# Interface changes in a minibinder designed against desulfoferrodoxin

The target was desulfoferrodoxin, a microbial non-heme iron protein that reduces superoxide. Its site was formed mostly by loops, which presented a mixture of acidic side chains, histidines and small hydrophobic patches.

Target sequence: MRSKIAFFRCEVCGNLVELINNGGGELVCCGKPMVKLDPNTFDASTEKHVPAAERKDGKIYVTVGSVEHPMTEEHYIEWIAVVSDDGIERIELSPGNEPKAVFRDRNNVDVYAYCNLHGLWKSSLE

The starting design was a helical minibinder of 82 residues: GLREALMEAYRKYAGSYNFNRFVVEAKKILKRKFGIDIDEDKLAKIAFDLHKEYKAKNGGKKLSDKQAEEYIDELVEELKKQ

Predicted starting complex, target first:
């Protein structure tokens, strides 16, 4: 799962999709190819966006980021996800929530966060 | 000018319901073309709150071109107060 996961976004309308099975075709939205999101490439605060994860008491605790991200209606973390070789667990957040989530423990995970303004961010926890 | 640049960005992105992208592009336009370095959270709040008012008057639906021009005119006025 981890090596295959891919997110694509329409830069016109903002549609965000996960490509679960890559058949080799081109994803198109609003008449244009969708853009594959490369995590950690947007020019914004790394310390507020890269997820900070730790294992504790048999769970994975994630905070976005090492400095807490805003959670206002106009600027917030939309979701956090943990991806292992066996699957993905994604937790949606809303404005006013803390930028945090708790996940079941898995070995060798990638952790994603998605900011409504600044896109996709990633870290790993072994 | 500023009005025209913001209107062009609005038509490109927010007319297709990608308001978040409009905010990101507006910050770039303000800084790169007009030398205005506004805090992104402050810009996002001003732009979002005003847009929400315009959408509420329109039953939550996408703004017409005329409504978008009125929105951008008012947004420019609010930004000048900052």
């Amino acid at each position: 799962m981890r090596s295959k996961i891919a997110f694509f976004r329409c830069e016109v309308c903002g549609n965000l999709v996960e490509l679960i099975n890559n058949g080799g075709g081109e994803l198109v939205c609003c008449g244009k190819p969708m853009v594959k999101l490369d995590p950690n490439t947007f020019d914004a605060s790394t310390e507020k966006h890269v997820p900070a994860a730790e294992r504790k008491d048999g769970k994975i605790y994630v905070t976005v980021g090492s400095v807490e991200h805003p959670m206002t209606e106009e600027h917030y973390i939309e979701w956090i996800a943990v991806v292992s070789d066996d699957g993905i667990e994604r937790i949606e957040l809303s404005p006013g929530n803390e930028p945090k989530a708790v996940f079941r423990d898995r070995n060798n995970v990638d952790v994603y966060a998605y900011c409504n303004l600044h896109g996709l961010w990633k870290s790993s926890l072994e | 000018g500023l009005r025209e640049a913001l209107m062009e960005a609005y038509r490109k992105y927010a007319g297709s319901y990608n308001f978040n992208r409009f905010v990101v592009e507006a910050k770039k336009i303000l800084k790169r073309k007009f030398g205005i370095d506004i805090d992104e959270d402050k810009l996002a709040k001003i732009a979002f709150d005003l847009h929400k008012e315009y959408k509420a008057k329109n039953g939550g639906k996408k703004l017409s071109d005329k409504q978008a021009e009125e929105y951008i005119d008012e947004l420019v006025e609010e930004l000048k107060k900052q």

All structures were computed, and every effect on binding reflects how a prediction model judged the interface, with nothing measured.

In the starting complex, binder helix 1 and the following loop lay against target E11, V12 and C13. Helix 2 reached target E11, F42, N116 and L117, while helix 3 met target E73, E74, H75 and H118. Each variant was made from the baseline, meaning the best design up to that point, and was compared with it. All changes were in the binder.

## Helix 1 and the adjoining loop

S16L left the modelled interaction about as strong as before, and the starting design remained the baseline. Leucine rested against target V12 just as serine had, so the larger hydrophobic side chain found no new partner. Nearby, binder N18 lost its hydrogen bond to the backbone of target V12.

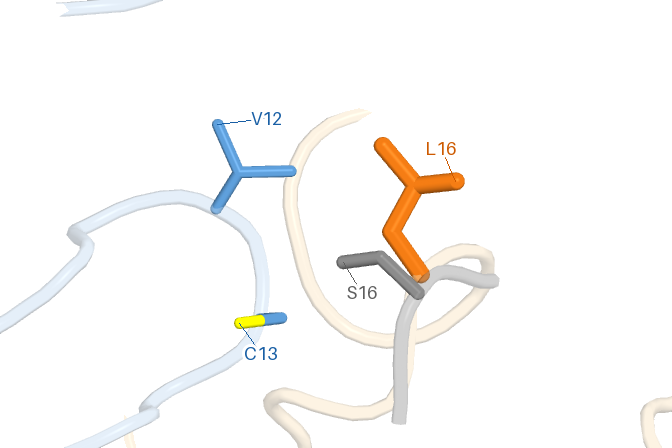
S16L, with the old side chain in gray, the new one in orange, and target V12 and C13 in blue. Here and below, any dashes link polar atoms that lie close in one sampled model; the discussion ignores those that don't recur across predictions.

Y17G was expected to be a stronger binder and became the baseline. This loop position only grazed target C13 as either tyrosine or glycine, and binder N18 lost its hydrogen bond to the backbone of target E11. The contacts therefore did not explain the gain, although glycine may have let the loop adopt a more comfortable backbone geometry.

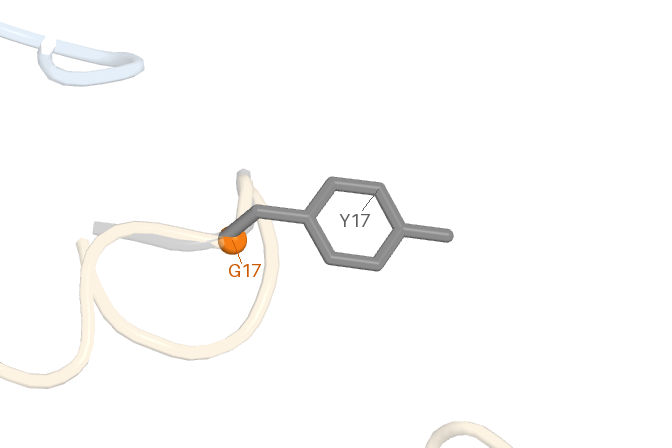
Y17G, with no target residue close enough to be drawn.

With K12I, predicted binding was essentially unchanged, and the change was not kept. Both lysine and isoleucine at this helix 1 position made only marginal contact with target V12. Binder S16 gained a hydrogen bond to the backbone of that valine, without evident benefit.

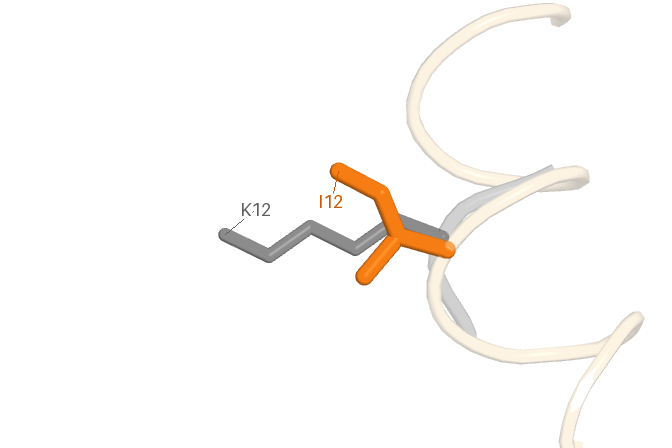
K12I, with no target residue near enough to appear.

## Helices 2 and 3 at the target's 116–118 loop

The modelled interaction got stronger with V23M, which was carried forward. Methionine preserved the contact that valine had made from helix 2 to target L117, while binder K45 lost its contact with target E74. The longer, more flexible hydrophobic side chain probably fitted the leucine's surface better than the short, branched valine.

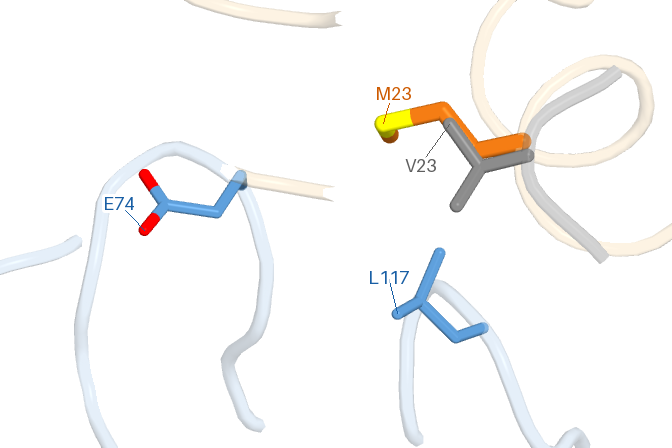
V23M beside target E74 and L117.

N20V was expected to be a much weaker binder and was dropped. The asparagine on helix 2 had hydrogen-bonded to target N116 and lain against both N116 and L117. Valine still touched both residues, but its side chain cannot form hydrogen bonds. This suggested that the polar bond mattered and that simple contact could not replace it.

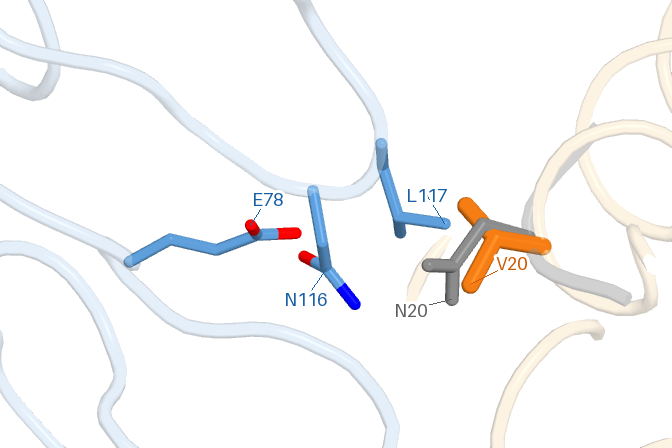
N20V with target E78, N116 and L117.

E40K made the modelled interaction much weaker, so the baseline stood. The glutamate on helix 3 had rested against target H118 and formed a hydrogen bond with it. With lysine, the binder could not be placed reliably on the target, leaving its contacts unknown. Replacing a hydrogen-bond acceptor with a positively charged donor plausibly removed an anchor at the histidine.

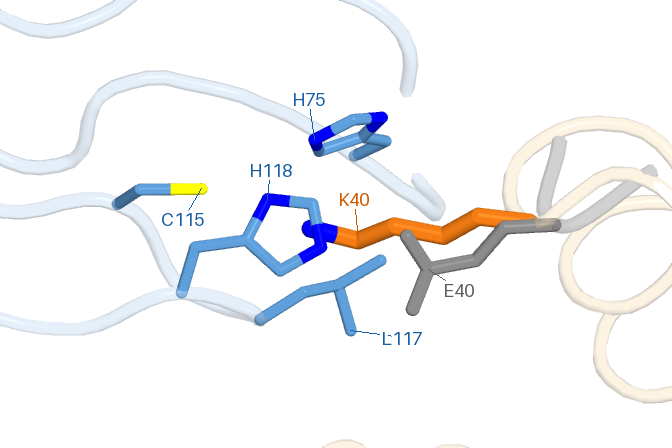
E40K laid onto the earlier design's pose, with target H75, C115, L117 and H118.

## Flanking positions on helices 1 and 2

Y13R gave a weaker predicted interaction and was set aside. Neither side chain at this helix 1 position did more than brush target E11 and V12, but binder R21 changed partners. It lost its salt bridge and backbone hydrogen bond with target E11, bonded instead to the backbone of target N116, and came up against the positively charged target R9. The cost was thus probably indirect, with an attractive charge pair exchanged for a repulsive one.

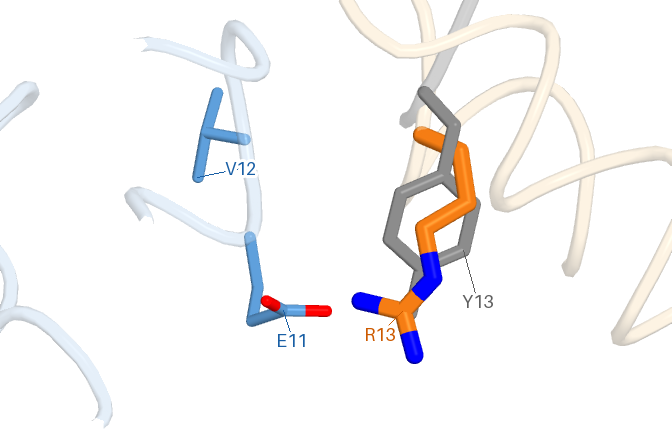
Y13R near target E11 and V12.

The K27Y variant was expected to bind more strongly and became the new baseline. Neither lysine nor tyrosine at this helix 2 position had a persistent partner on the target, so the contacts offered no explanation. An effect on the binder's own structure or charge was possible.

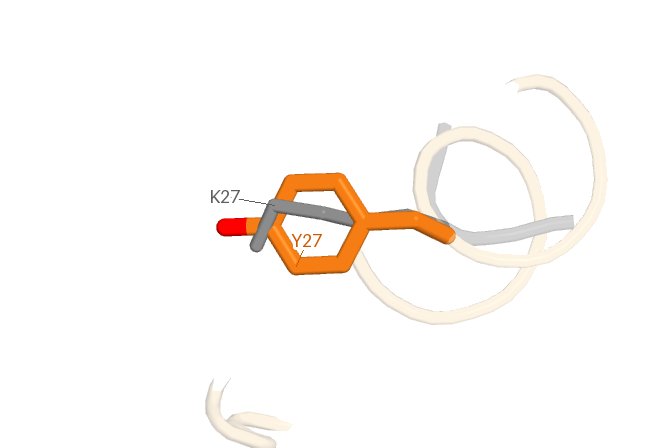
K27Y, with no target residue within drawing distance.

## Contacts with the target's 11–14 and 73–75 segments

S16Y/D41S/F48Y weakened the modelled interaction and was not retained. On helix 1, binder Y16 touched target V12 but lacked the contact with C13 that serine made in this baseline. On helix 3, serine at 41 preserved the hydrogen bond to target H75, and tyrosine at 48 added one to target E73. Binder K45 regained contact with target E74, whereas binder Y13 and R21 lost packing against target V12 and E11, respectively. This variant alone could not show which change was responsible.

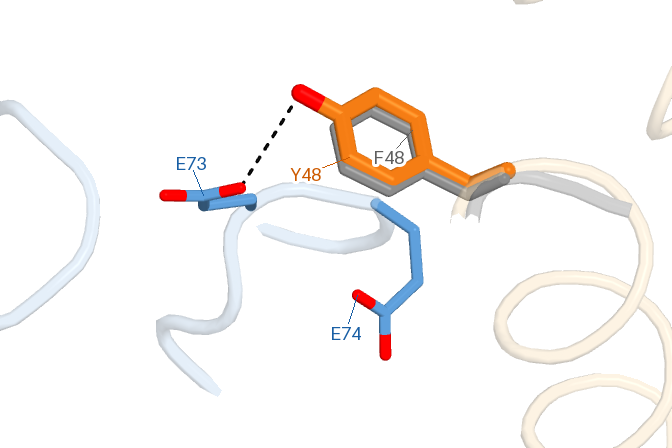
The F48Y change of this variant, with target E73 and E74.

A weaker binder was also predicted for N18Q, and asparagine stayed. In the binder's loop, N18 had hydrogen-bonded to the backbone of target V12 and touched C13. Glutamine, longer by a methylene group, reached target C13 and G14 but lost the bond. Binder S16 picked up a backbone hydrogen bond to target V12 while losing contact with C13, and binder Y13 lost its packing against V12. The shorter amide seemed better matched to the spacing here.

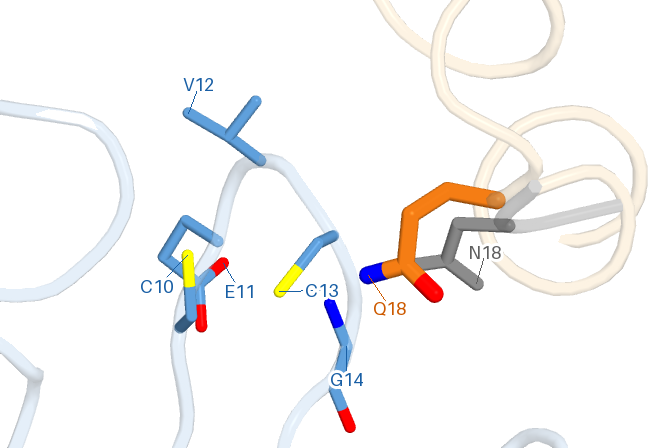
N18Q alongside target residues C10 through G14.

## Helix 2 and its surroundings

With M23R, the modelled interaction got much weaker, and the change was discarded. Methionine in this baseline lay against both target E74 and L117. Arginine stayed against E74 and hydrogen-bonded to its backbone, but left the leucine. Binder N20 gained contact with L117 while losing its hydrogen bond to target N116, and binder A44 parted from E74. A charged side chain apparently suited this partly hydrophobic spot poorly, despite the acidic neighbor.

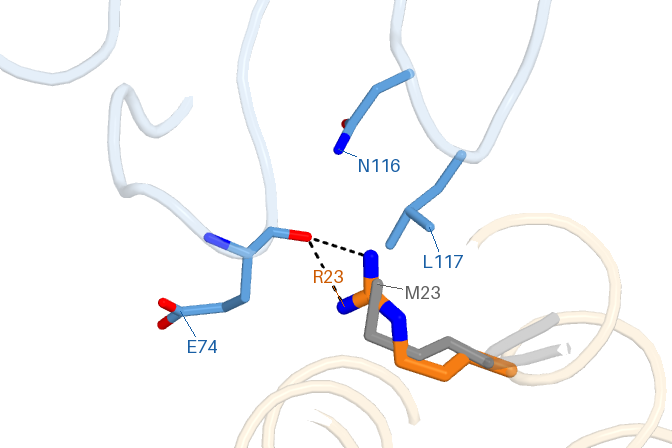
M23R among target E74, N116 and L117.

M23V/K42E/V76I was expected to be a weaker binder and was not adopted. Valine at 23 touched target L117 but no longer reached E74, while binder positions 42 on helix 3 and 76 on helix 4 had no lasting target contact before or after. Binder N20 and K45 gained contacts with L117 and E74, respectively, and binder S16 lost target C13. The return to valine was the likeliest cause, given the earlier V23M result, though the other changes may have contributed.

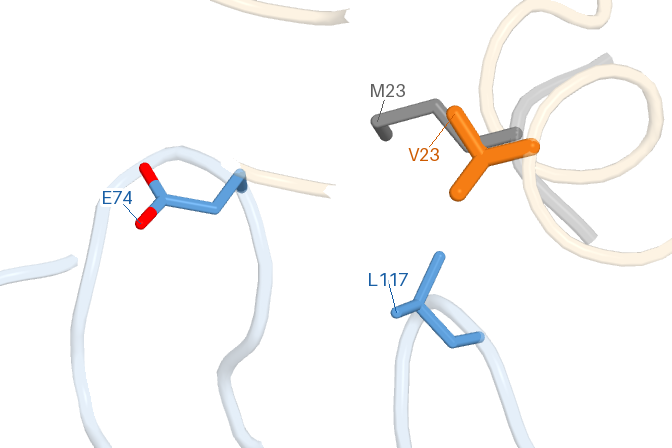
The M23V change of this variant, with target E74 and L117.

K31V made no appreciable difference to predicted binding, and the baseline was kept. This helix 2 position did not consistently engage the target with either side chain. Binder S16 lost its contact with target C13, which suggested that this contact was dispensable on its own.

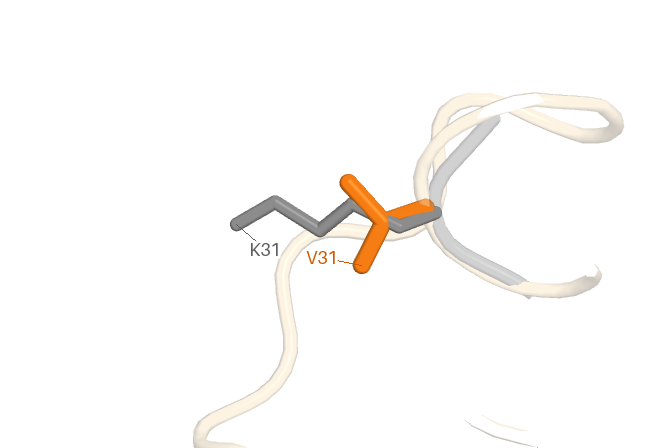
K31V, with no target residue close enough to show.

N20Y led to a weaker modelled interaction and was dropped. Tyrosine spread across target E74, N116 and L117 and hydrogen-bonded to the backbone of target E73, but gave up the asparagine's bond to N116. Binder Y13, S16 and R21 also lost packing against target V12, C13 and E11, respectively. The broader contact may have partly offset the missing bond, since the predicted penalty was milder than valine's had been against an earlier baseline.

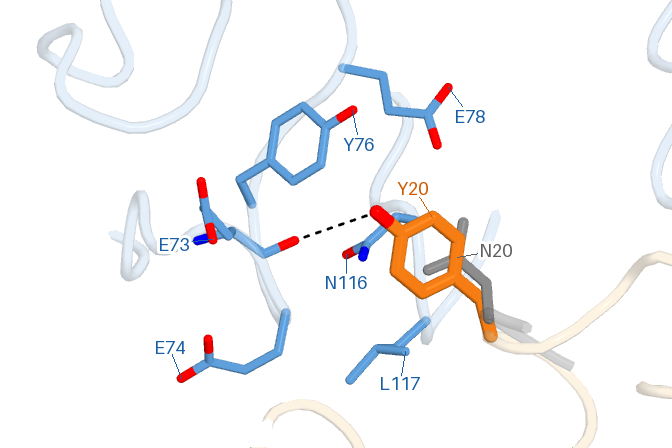
N20Y with target E73, E74, Y76, E78, N116 and L117.

## The helix 3 and helix 1 sides of the interface

F48Y alone was expected to bind about as well as the baseline and was not carried forward. Both rings lay against target E73 and E74, and the tyrosine added a hydrogen bond to E73. Binder K45 gained contact with E74, while binder R21 and E40 lost packing against target E11 and H118, respectively. By inference, the predicted weakening with S16Y/D41S/F48Y involved S16Y, D41S or both.

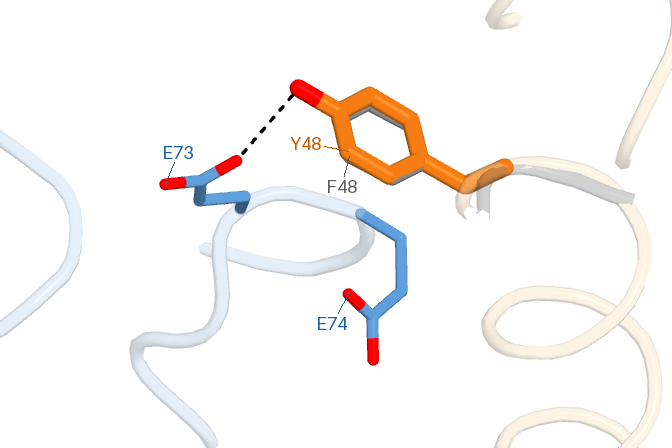
F48Y beside target E73 and E74.

For S16V/K33R/K42V, the modelled interaction got stronger, and all three changes entered the baseline. Valine at 16 touched target V12 and C13, as serine had. Binder positions 33 on helix 2 and 42 on helix 3 remained without stable target partners, and binder R21 lost packing against target E11. A compact hydrophobic residue may have suited the V12 patch, where the longer leucine had brought no benefit, but none of the three changes was tested alone.

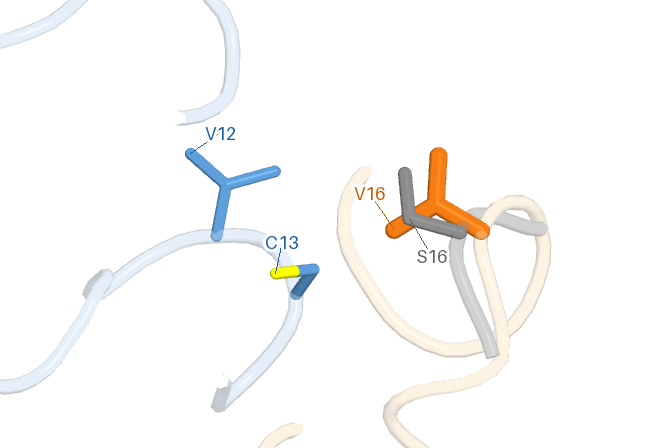
The S16V change of this variant, with target V12 and C13.

E40Y was expected to be a much weaker binder, and glutamate was retained. Tyrosine lay against target L117 and H118 but made no hydrogen bond to the histidine. Binder N18, N20 and R21 gained contacts with target V12, L117 and E11, respectively, while binder M23 lost target E74. Together with E40K, this pointed to a specific need for the carboxylate's bond to H118, which added packing did not satisfy.

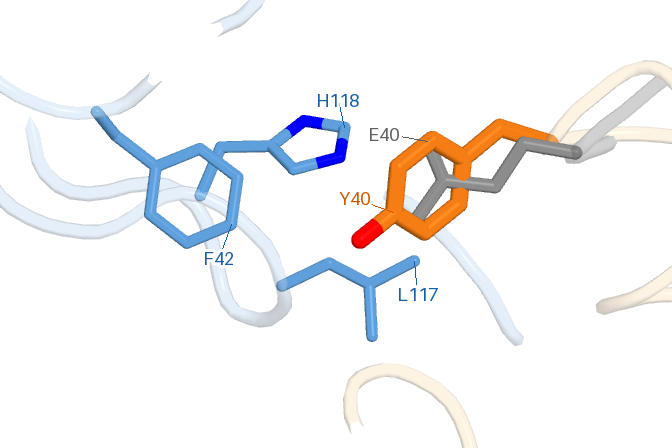
E40Y with target F42, L117 and H118.

## The complete interface

The best design overall carried S16V/Y17G/V23M/K27Y/K33R/K42V and was expected to be a much stronger binder than the starting design. Its interface was predicted with confidence.

Final sequence: GLREALMEAYRKYAGVGNFNRFMVEAYKILKRRFGIDIDEDVLAKIAFDLHKEYKAKNGGKKLSDKQAEEYIDELVEELKKQ

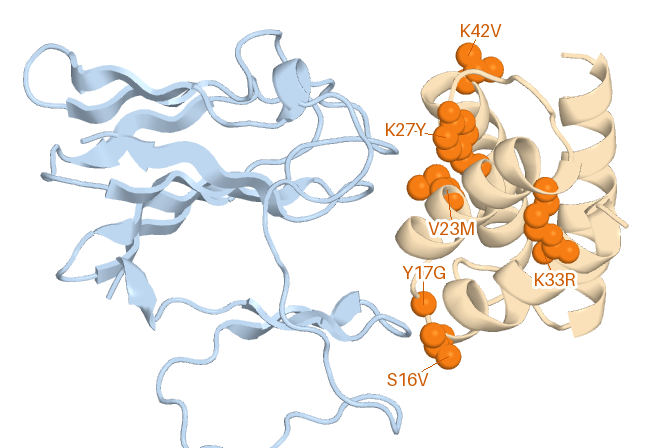
The whole final complex, with the target in pale blue, the binder in pale orange, and side chains that differ from the start as orange spheres.

The predictions favored a binder that met the target's 116–118 loop with specific hydrogen bonds beside hydrophobic contact. Glutamate at binder position 40 bonded to target H118, asparagine at 20 bonded to target N116, and methionine at 23 spanned target L117 and E74, with binder V24 also against the leucine. At target E11 to C13, they favored asparagine at binder position 18 for its backbone hydrogen bond and, on indirect evidence, arginine at 21 paired with E11. Glycine at binder position 17 and tyrosine at 27 were preferred for reasons the contacts did not reveal, and valine at 16 was supported only together with K33R/K42V.

Along target E73 to H75, binder position 48 accepted either phenylalanine or tyrosine. Binder D41 hydrogen-bonded to target H75, binder A44 sat against target E74, and binder K52 formed a salt bridge with target E73, although their individual contributions were not isolated.

The predictions disfavored giving up the native hydrogen bonds of binder N20 or E40, lengthening the amide at 18, and placing arginine at 23 or 13. On this target, extra contacts or a new hydrogen bond did not reliably strengthen the modelled interaction, least of all when they displaced a well-matched polar pair.